# A minibinder along an exposed strand of an OmpA family protein

The surface this binder covers is an extended strand of an OmpA family protein from Nonomuraea, where acidic and aliphatic side chains flank a backbone edge open to pairing. The structures and outcomes described here all come from model predictions, and none from experiment.

Target sequence: MFRSLSLALTLVLAPTPQPSTPPGATGAVEDLVLPVEDIIGEVESLDGTESESKQGRQVTVALTSDVLFALDKWQLTAKARQRLKQVAEKVTAEGAGGVVKIEGHTDDQGSDSYNVTLSQRRAQAVQTVMRGLLGGAGVTLQARGYGESRPKLPNLVDGKPVEKNRAKNRRVEIVFTAKQ

Starting minibinder, 73 residues: MLDELVKEFEKNPEAFVEKMKKAAEEAGNKFKPSEGKGKDEVVERVELEVPRKKGKDRKPDQRIILERRYKKQ

Here is the predicted structure of the unmutated complex.
């Protein structure tokens, strides 16, 4: 009897998506199974101002600085506080507790040291609001600025600035672990 | 919703892509399955534009993106 299960090699070499756990593939032929499979899910607004992504249990909510901050660069707008309330509700409803990271980012304009300071101040402003919103939720908030060191999208393509990418790089990310 | 979509894609990626393609065609949304870009890596990517709120004739205002990455052997 010729069986499709005898073709464990087929499951390893498929160019199309392959489930990570076909019944016959995992035991005896580990060298033929792809070693790492990452699934990343994301929902983003079409206006480019916010996104939510999930990889494993890690959830990242990103809000652009253009939506969050007034002209003074780290003071939150009333609309930003509304959006942060929605994020806090998500953390409370879906989070496992523990550490919630608040990570500030800039685009590539300005000096590295200036951008680290700016992004740190922005992360701390968001942290202050989130702390008030998350009281009693069993979380520890950590705020950190990364400046321009962790772009989401390339700031330059073929040496030319891409403003829509720069706008998405100017952001604060709120990172938490989801319940199982 | 995102958690459920990730689990569904993980379970049967080909069936999920076909389901999302049909849903996008019925709703008039964009659907963009894609393949990998690295030498050693395959990236399977599905994009679907949806409205945040339900309702007749609502324009899309969100994009759902699912990626699966694995190495070729």
């Amino acid at each position: 009897m010729f069986r499709s299960l005898s073709l464990a090699l087929t499951l390893v070499l498929a160019p199309t998506p392959q489930p990570s756990t076909p019944p016959g593939a995992t035991g005896a032929v580990e060298d033929l199974v792809l070693p790492v499979e990452d699934i990343i899910g994301e929902v983003e607004s079409l206006d480019g101002t916010e996104s939510e992504s999930k990889q494993g249990r890690q959830v990242t909510v990103a809000l652009t600085s253009d939506v969050l901050f007034a002209l003074d660069k780290w003071q939150l707008t009333a609309k930003a506080r509304q959006r942060l309330k929605q994020v806090a509700e998500k953390v409370t409803a879906e989070g496992a507790g523990g550490v919630v990271k608040i990570e500030g980012h800039t685009d590539d304009q300005g000096s590295d040291s200036y951008n680290v300071t700016l992004s740190q101040r922005r992360a701390q402003a968001v942290q202050t609001v989130m702390r008030g919103l998350l009281g009693g939720a069993g979380v520890t908030l950590q705020a950190r600025g990364y400046g321009e060191s962790r772009p989401k999208l390339p700031n330059l393509v073929d040496g030319k600035p891409v403003e829509k990418n720069r706008a998405k790089n100017r952001r604060v990310e709120i990172v938490f672990t989801a319940k199982q | 919703m995102l958690d459920e979509l990730v689990k569904e894609f993980e379970k049967n990626p080909e069936a999920f892509v076909e389901k999302m393609k049909k849903a996008a065609e019925e709703a008039g949304n964009k659907f963009k399955p894609s393949e990998g870009k690295g030498k050693d890596e395959v990236v399977e990517r599905v994009e679907l534009e949806v409205p945040r709120k339900k309702g007749k004739d609502r324009k899309p205002d969100q994009r759902i993106i699912l990626e699966r990455r694995y190495k070729k052997q």

The binder's third strand and the loop before it run antiparallel to the target, with D61, R63, I65, E67 and R69 making backbone hydrogen bonds to target L46, E44, E42, I40 and D38, respectively. Binder R63 and R68 form salt bridges with target E44 and E37. From the first helix, L2 rests on the target around G41 and V43, D3 pairs with target K54, and E10 lies against target I39.

## The first helix and the paired strand

The first candidate is K11L, in the first helix. All told, it is predicted to bind no differently. The lysine only grazes target P19, and leucine finds no lasting partner, so the added hydrophobicity apparently goes unused. The starting design remains the running best.

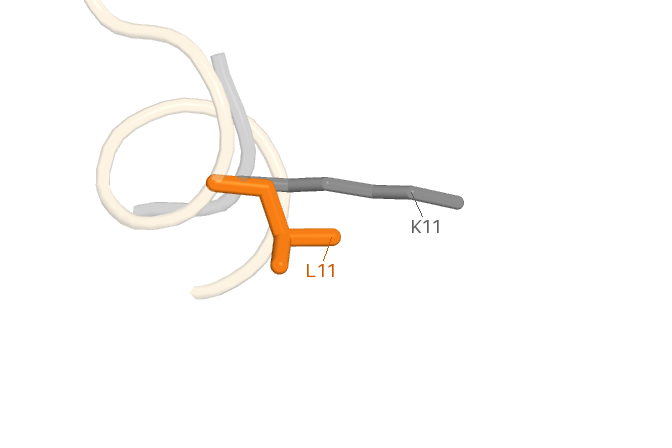
K11L, with the old binder laid onto the new pose and no target residue near enough to draw; close-ups show old side chains in gray, new ones in orange and target residues in blue. Dashes in these pictures mark polar contacts in a single prediction; the text follows the consensus of the predictions, so the two can differ.

If K72R is introduced in the C-terminal tail, the computed verdict is no change. Neither basic side chain holds on to the target, and the lysine stays.

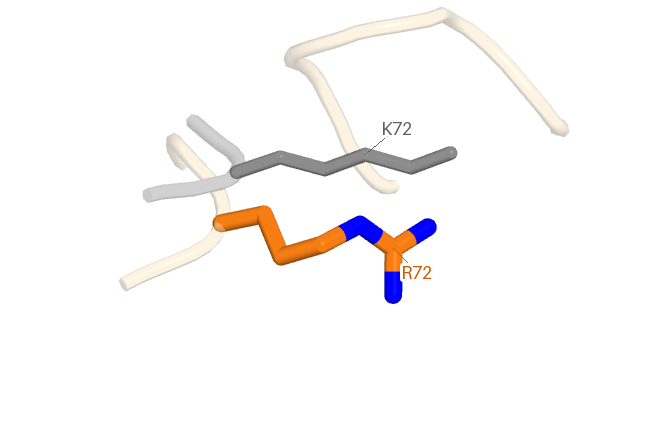
K72R after superposition, with no target residue in range.

Predicted binding after V6I, in the first helix, is stronger. Valine only brushes target I39 and G41, whereas isoleucine settles against both. Glycine leaves room on a strand's face, and the extra carbon plausibly helps fill it. The binder repositions and loses a salt bridge between its R52 and target E50, but the V6I design still becomes the running best.

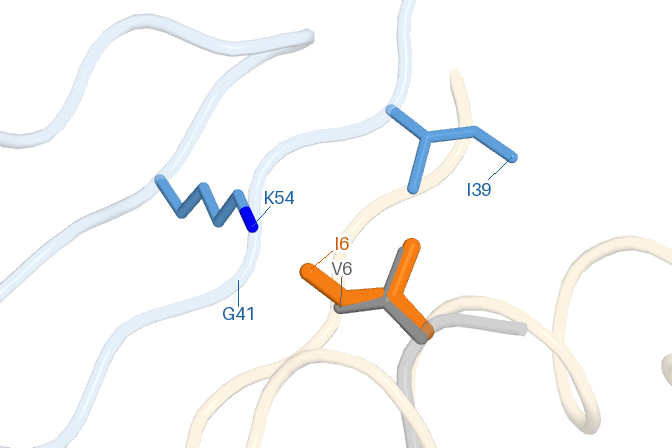
V6I after superposition, beside target I39, G41 and K54.

In silico, I64L in the third strand should lower affinity for the target. Either isomer touches target E42 and V43 only lightly, but the binder moves and its neighbouring I65 comes off target E44. That lost packing may be the cost in this setting, and the replacement is dropped.

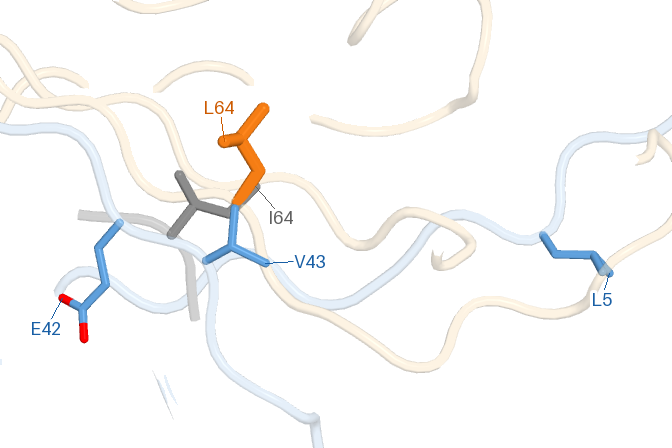
I64L with target L5, E42 and V43.

## The supporting fold and the strand's side chains

All told, the E25D variant is expected to bind much as the running best does. This second-helix acid has no stable contact with the target at either length, and glutamate is retained.

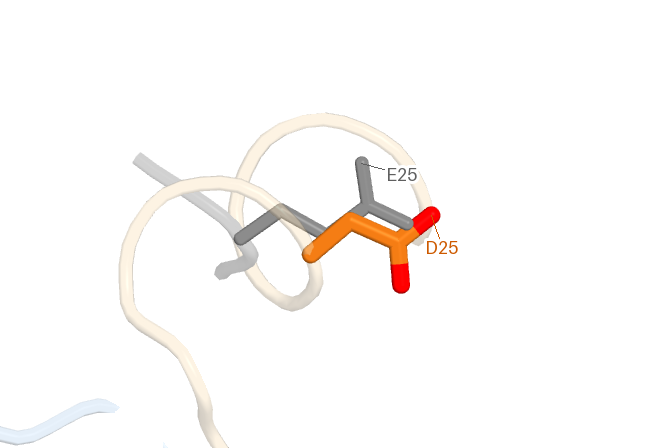
E25D after superposition, with no target residue close enough to show.

If E35Y, D40A, R45K and E67R are introduced together, the prediction is impaired binding. The first three, in the first two strands and the loop between them, stay clear of the target. R67 keeps the backbone bond to target I40 and adds a salt bridge to target E42. That looks favorable, so the contacts do not explain the loss, and the set is discarded.

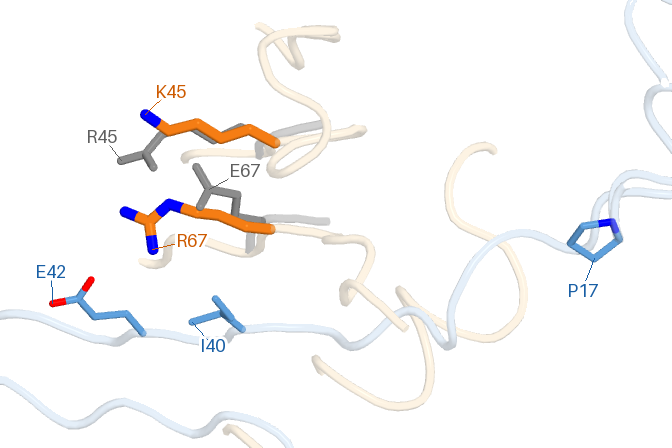
E67R and R45K with target P17, I40 and E42.

Modelled binding after A24Q, N29D, E41M and I65V is weaker. Only position 65, in the paired strand, meets the target. Valine preserves the backbone bond to target E42 but gives up isoleucine's packing against target E42 and E44. Glutamate's methylene groups offer a nonpolar surface, which the shorter side chain may fail to reach, though the other replacements could share the blame. Despite new contacts from binder Y70 to target E37 and binder K71 to target V36, the running best stands.

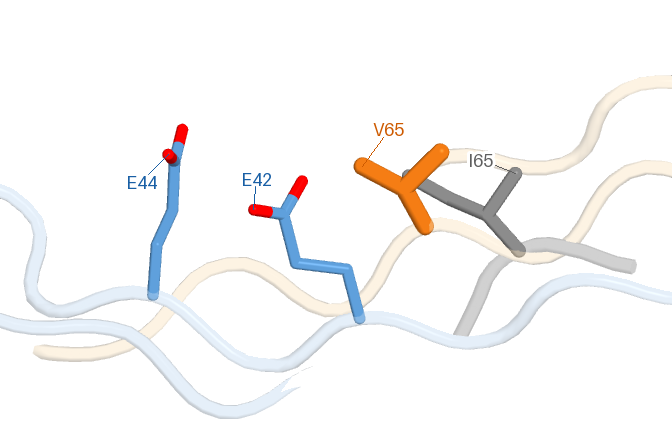
I65V with target E42 and E44.

In silico, the combination of E10G, A27E, F31W and K54R should not alter affinity. Glycine surrenders most of the first-helix contact that E10 makes with target I39, while the other positions, in the second helix, first strand and a loop, engage nothing on the target. Either that contact is dispensable or the effects cancel. None of these is carried forward.

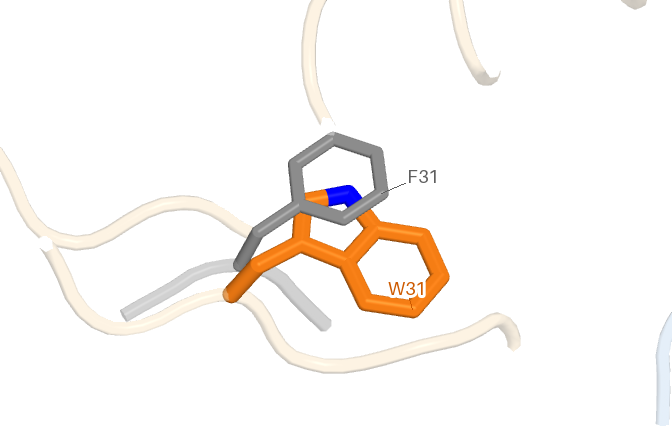
F31W after superposition, with no target residue nearby.

## Around the ends of the paired strand

All told, the R52L variant is predicted to bind more weakly. In the running best this loop arginine merely skims target S45, and leucine loses even that. Removing a positive charge near an acidic surface may matter, but so faint a contact explains little. Arginine stays.

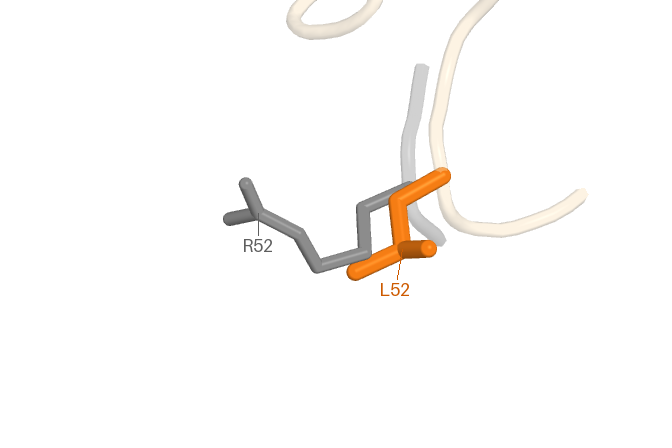
R52L after superposition, with no target residue within drawing distance.

If L2S is introduced at the start of the first helix, binding is expected to suffer. Leucine spans target G41, E42 and V43, whereas serine reaches only V43. As the binder resettles, its D3 also parts from target K54, although its F9 meets target I39 and its R52 regains target E50. The likeliest cause is that a small polar group cannot replace leucine's nonpolar cover, and L2 is kept.

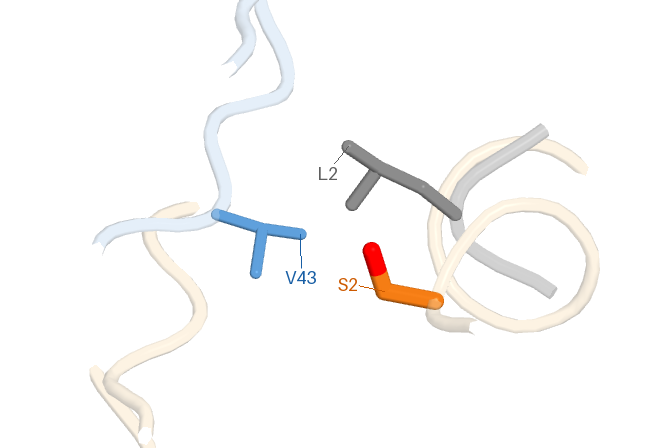
L2S after superposition, beside target V43.

Computed binding after D3S, E44T, D61G and Y70R is stronger. In the first helix, S3 hydrogen-bonds to target K54 in place of the salt bridge, while T44 in the second strand remains out of contact. G61 keeps the backbone bond to target L46, and R70, like the tyrosine, only brushes target V36 and E37. Binder K71 gains a backbone bond to target V36, extending the pairing, as binder I65 leaves target E44. Shedding acids and adding an arginine plausibly suits this acidic strand, but no single replacement can take the credit. All four enter the running best.

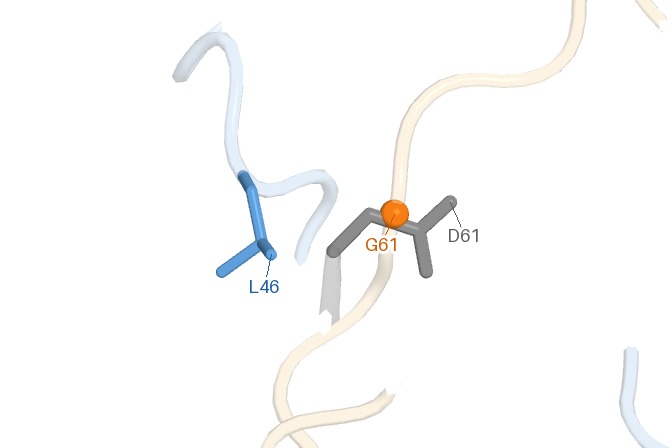
D61G with target L46.

In silico, F9Y, A27D, E41S and R68L together should lower affinity. Y9 in the first helix sits more firmly on target I39, and positions 27 and 41 make no lasting contact. In the paired strand, L68 lies against target V36 and I39 but forfeits arginine's salt bridge to target E37. The pairing also rearranges: binder K71 loses its backbone bond to target V36, and binder R69 gains one to target E37. Binder E35 ends up near the like-charged target D31. The lost bridge is a reasonable suspect, though not an isolated one, and the candidate is set aside.

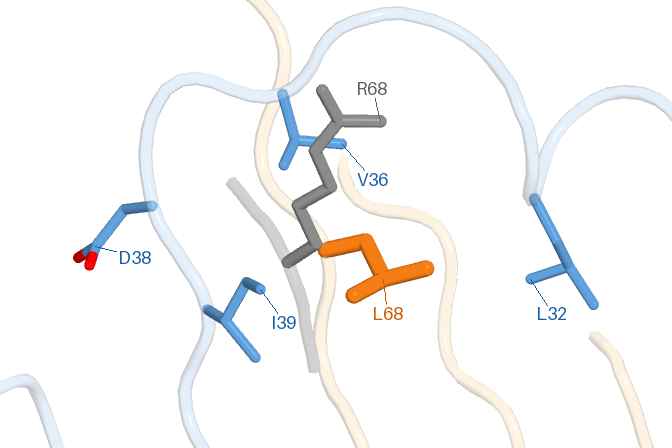
R68L after superposition, with target L32, V36, D38 and I39.

All told, the variant carrying E49Y, I64A, R68K and K71A is predicted to bind far more weakly. Much survives: Y49 in the second strand still meets target L46, K68 still bridges to target E37, and A71 retains both backbone bond and packing at target V36. However, A64 loses isoleucine's close fit against target V43, and binder R63 slips off target L46. Thinner packing may contribute, but the contacts hardly account for so large a drop. The running best is unchanged.

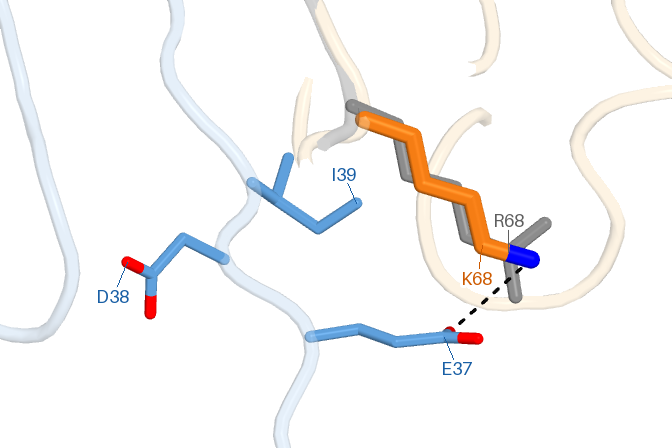
R68K after superposition, with target E37, D38 and I39.

## The binder's N-terminus and sheet

If M1S is introduced, the modelled verdict is no change. The binder's terminal methionine only grazes target F2, so there seems little to lose when serine makes no contact. Binder L2 and I6 ease away from target V43 and I39, respectively, without evident cost. Methionine stays.

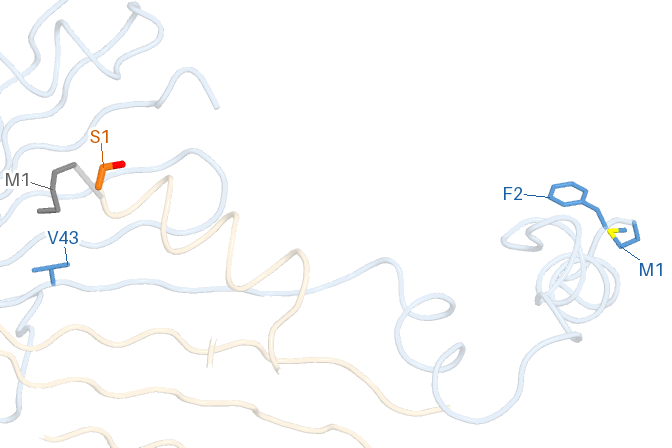
Binder M1S with the target's M1, F2 and V43.

Predicted binding after I64L, now made in the current running best, is stronger. Leucine itself sits more loosely on target V43 than isoleucine and just reaches target L9 and E42. The larger change is in how the partners sit: binder M1, L5 and F16 now meet L9, L13 and V12, respectively, on the target's hydrophobic N-terminal helix, while binder L2 and I6 release target V43 and I39. Burying that helix probably supplies the gain.

The same replacement scores as a loss before D3S, E44T, D61G and Y70R are present, so its effect depends on the background. Here it joins the running best.

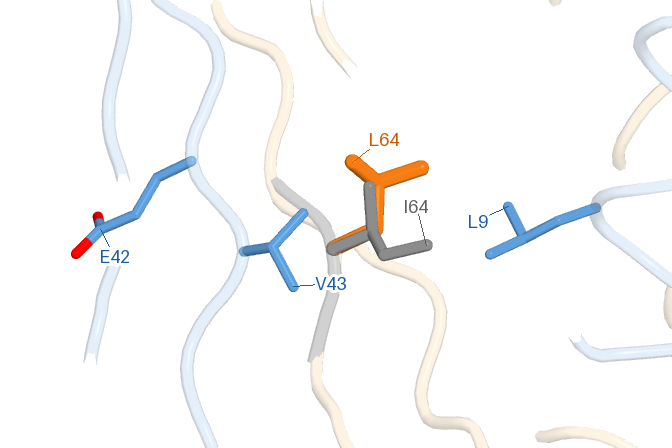
I64L after superposition, with target L9, E42 and V43.

In silico, M1E should lower affinity. Methionine now nestles against target L5 and L9, and glutamate holds neither. Binder A23 also loses target A8 and L11, and added packing at target I39 and I40 does not compensate. Unlike the earlier serine, this replacement removes a side chain that has hydrophobic partners, and a charge presumably suits them poorly. It is not kept.

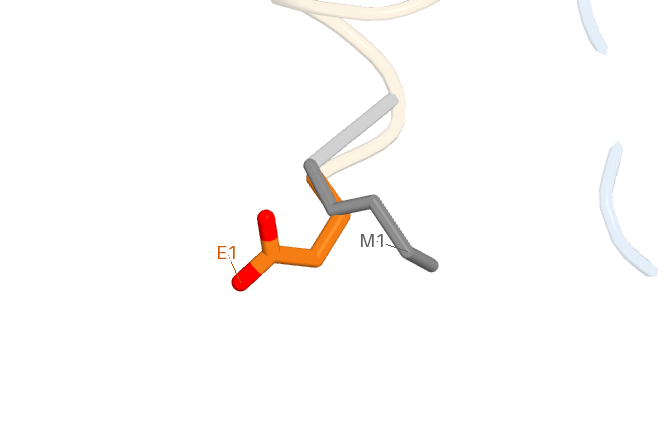
M1E after superposition, with no target residue close enough to draw.

All told, the K37R variant is expected to bind no differently. Neither side chain at this first-strand position engages the target, and binder A27 loses touch with target A8 at no apparent cost. Lysine is retained.

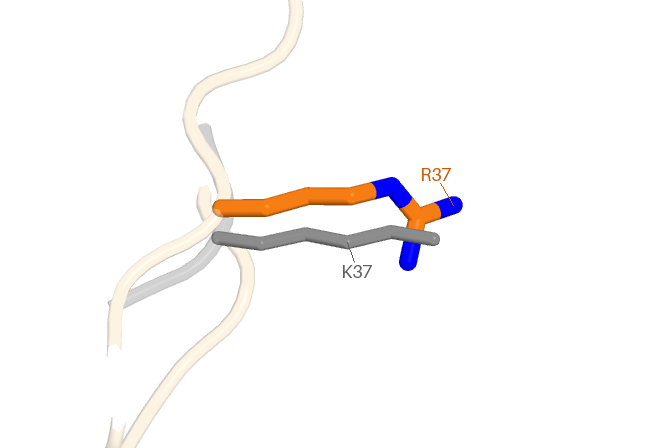
K37R, with no target residue in range.

## The whole interface

The best design overall carries D3S, V6I, E44T, D61G, I64L and Y70R. It is predicted to bind far better than the start, with a confidently modelled interface.

Final sequence: MLSELIKEFEKNPEAFVEKMKKAAEEAGNKFKPSEGKGKDEVVTRVELEVPRKKGKDRKPGQRLILERRRKKQ

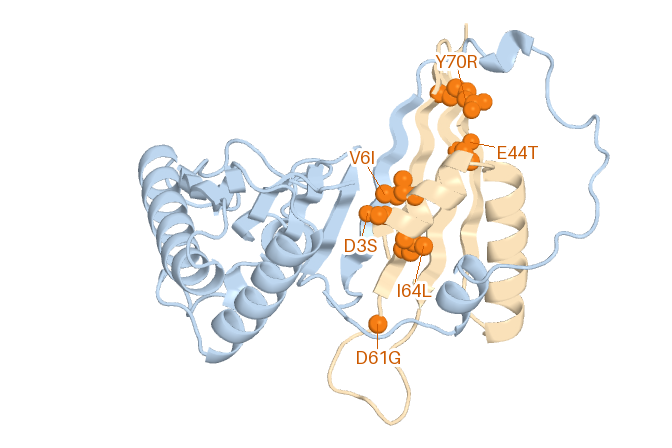
The final complex, with the target in pale blue, the binder in pale orange and side chains that differ from the start as orange spheres.

The predictions favor a binder strand paired with target V36 to L46 through the backbone of binder positions 61, 63, 65, 67, 69 and 71. Arginines at 63, 68 and 70 answer target E44 and E37, although an extra salt bridge does not guarantee a gain. The first helix does best with bulky aliphatic side chains at 2 and 6 over target G41, and a polar residue at 3 meets target K54.

They also favor covering the target's N-terminal helix with nonpolar binder residues, including M1, L5, F16, M20 and A23. Leucine at 64 accompanies that arrangement, but helps only in the later background. The models argue against serine at 2, leucine at 52, and an acid at 1 once it faces the target's leucines. Less certainly, because the evidence comes from combined replacements, they discourage shortening the side chains at 64 and 65 or removing the positive charge at 68.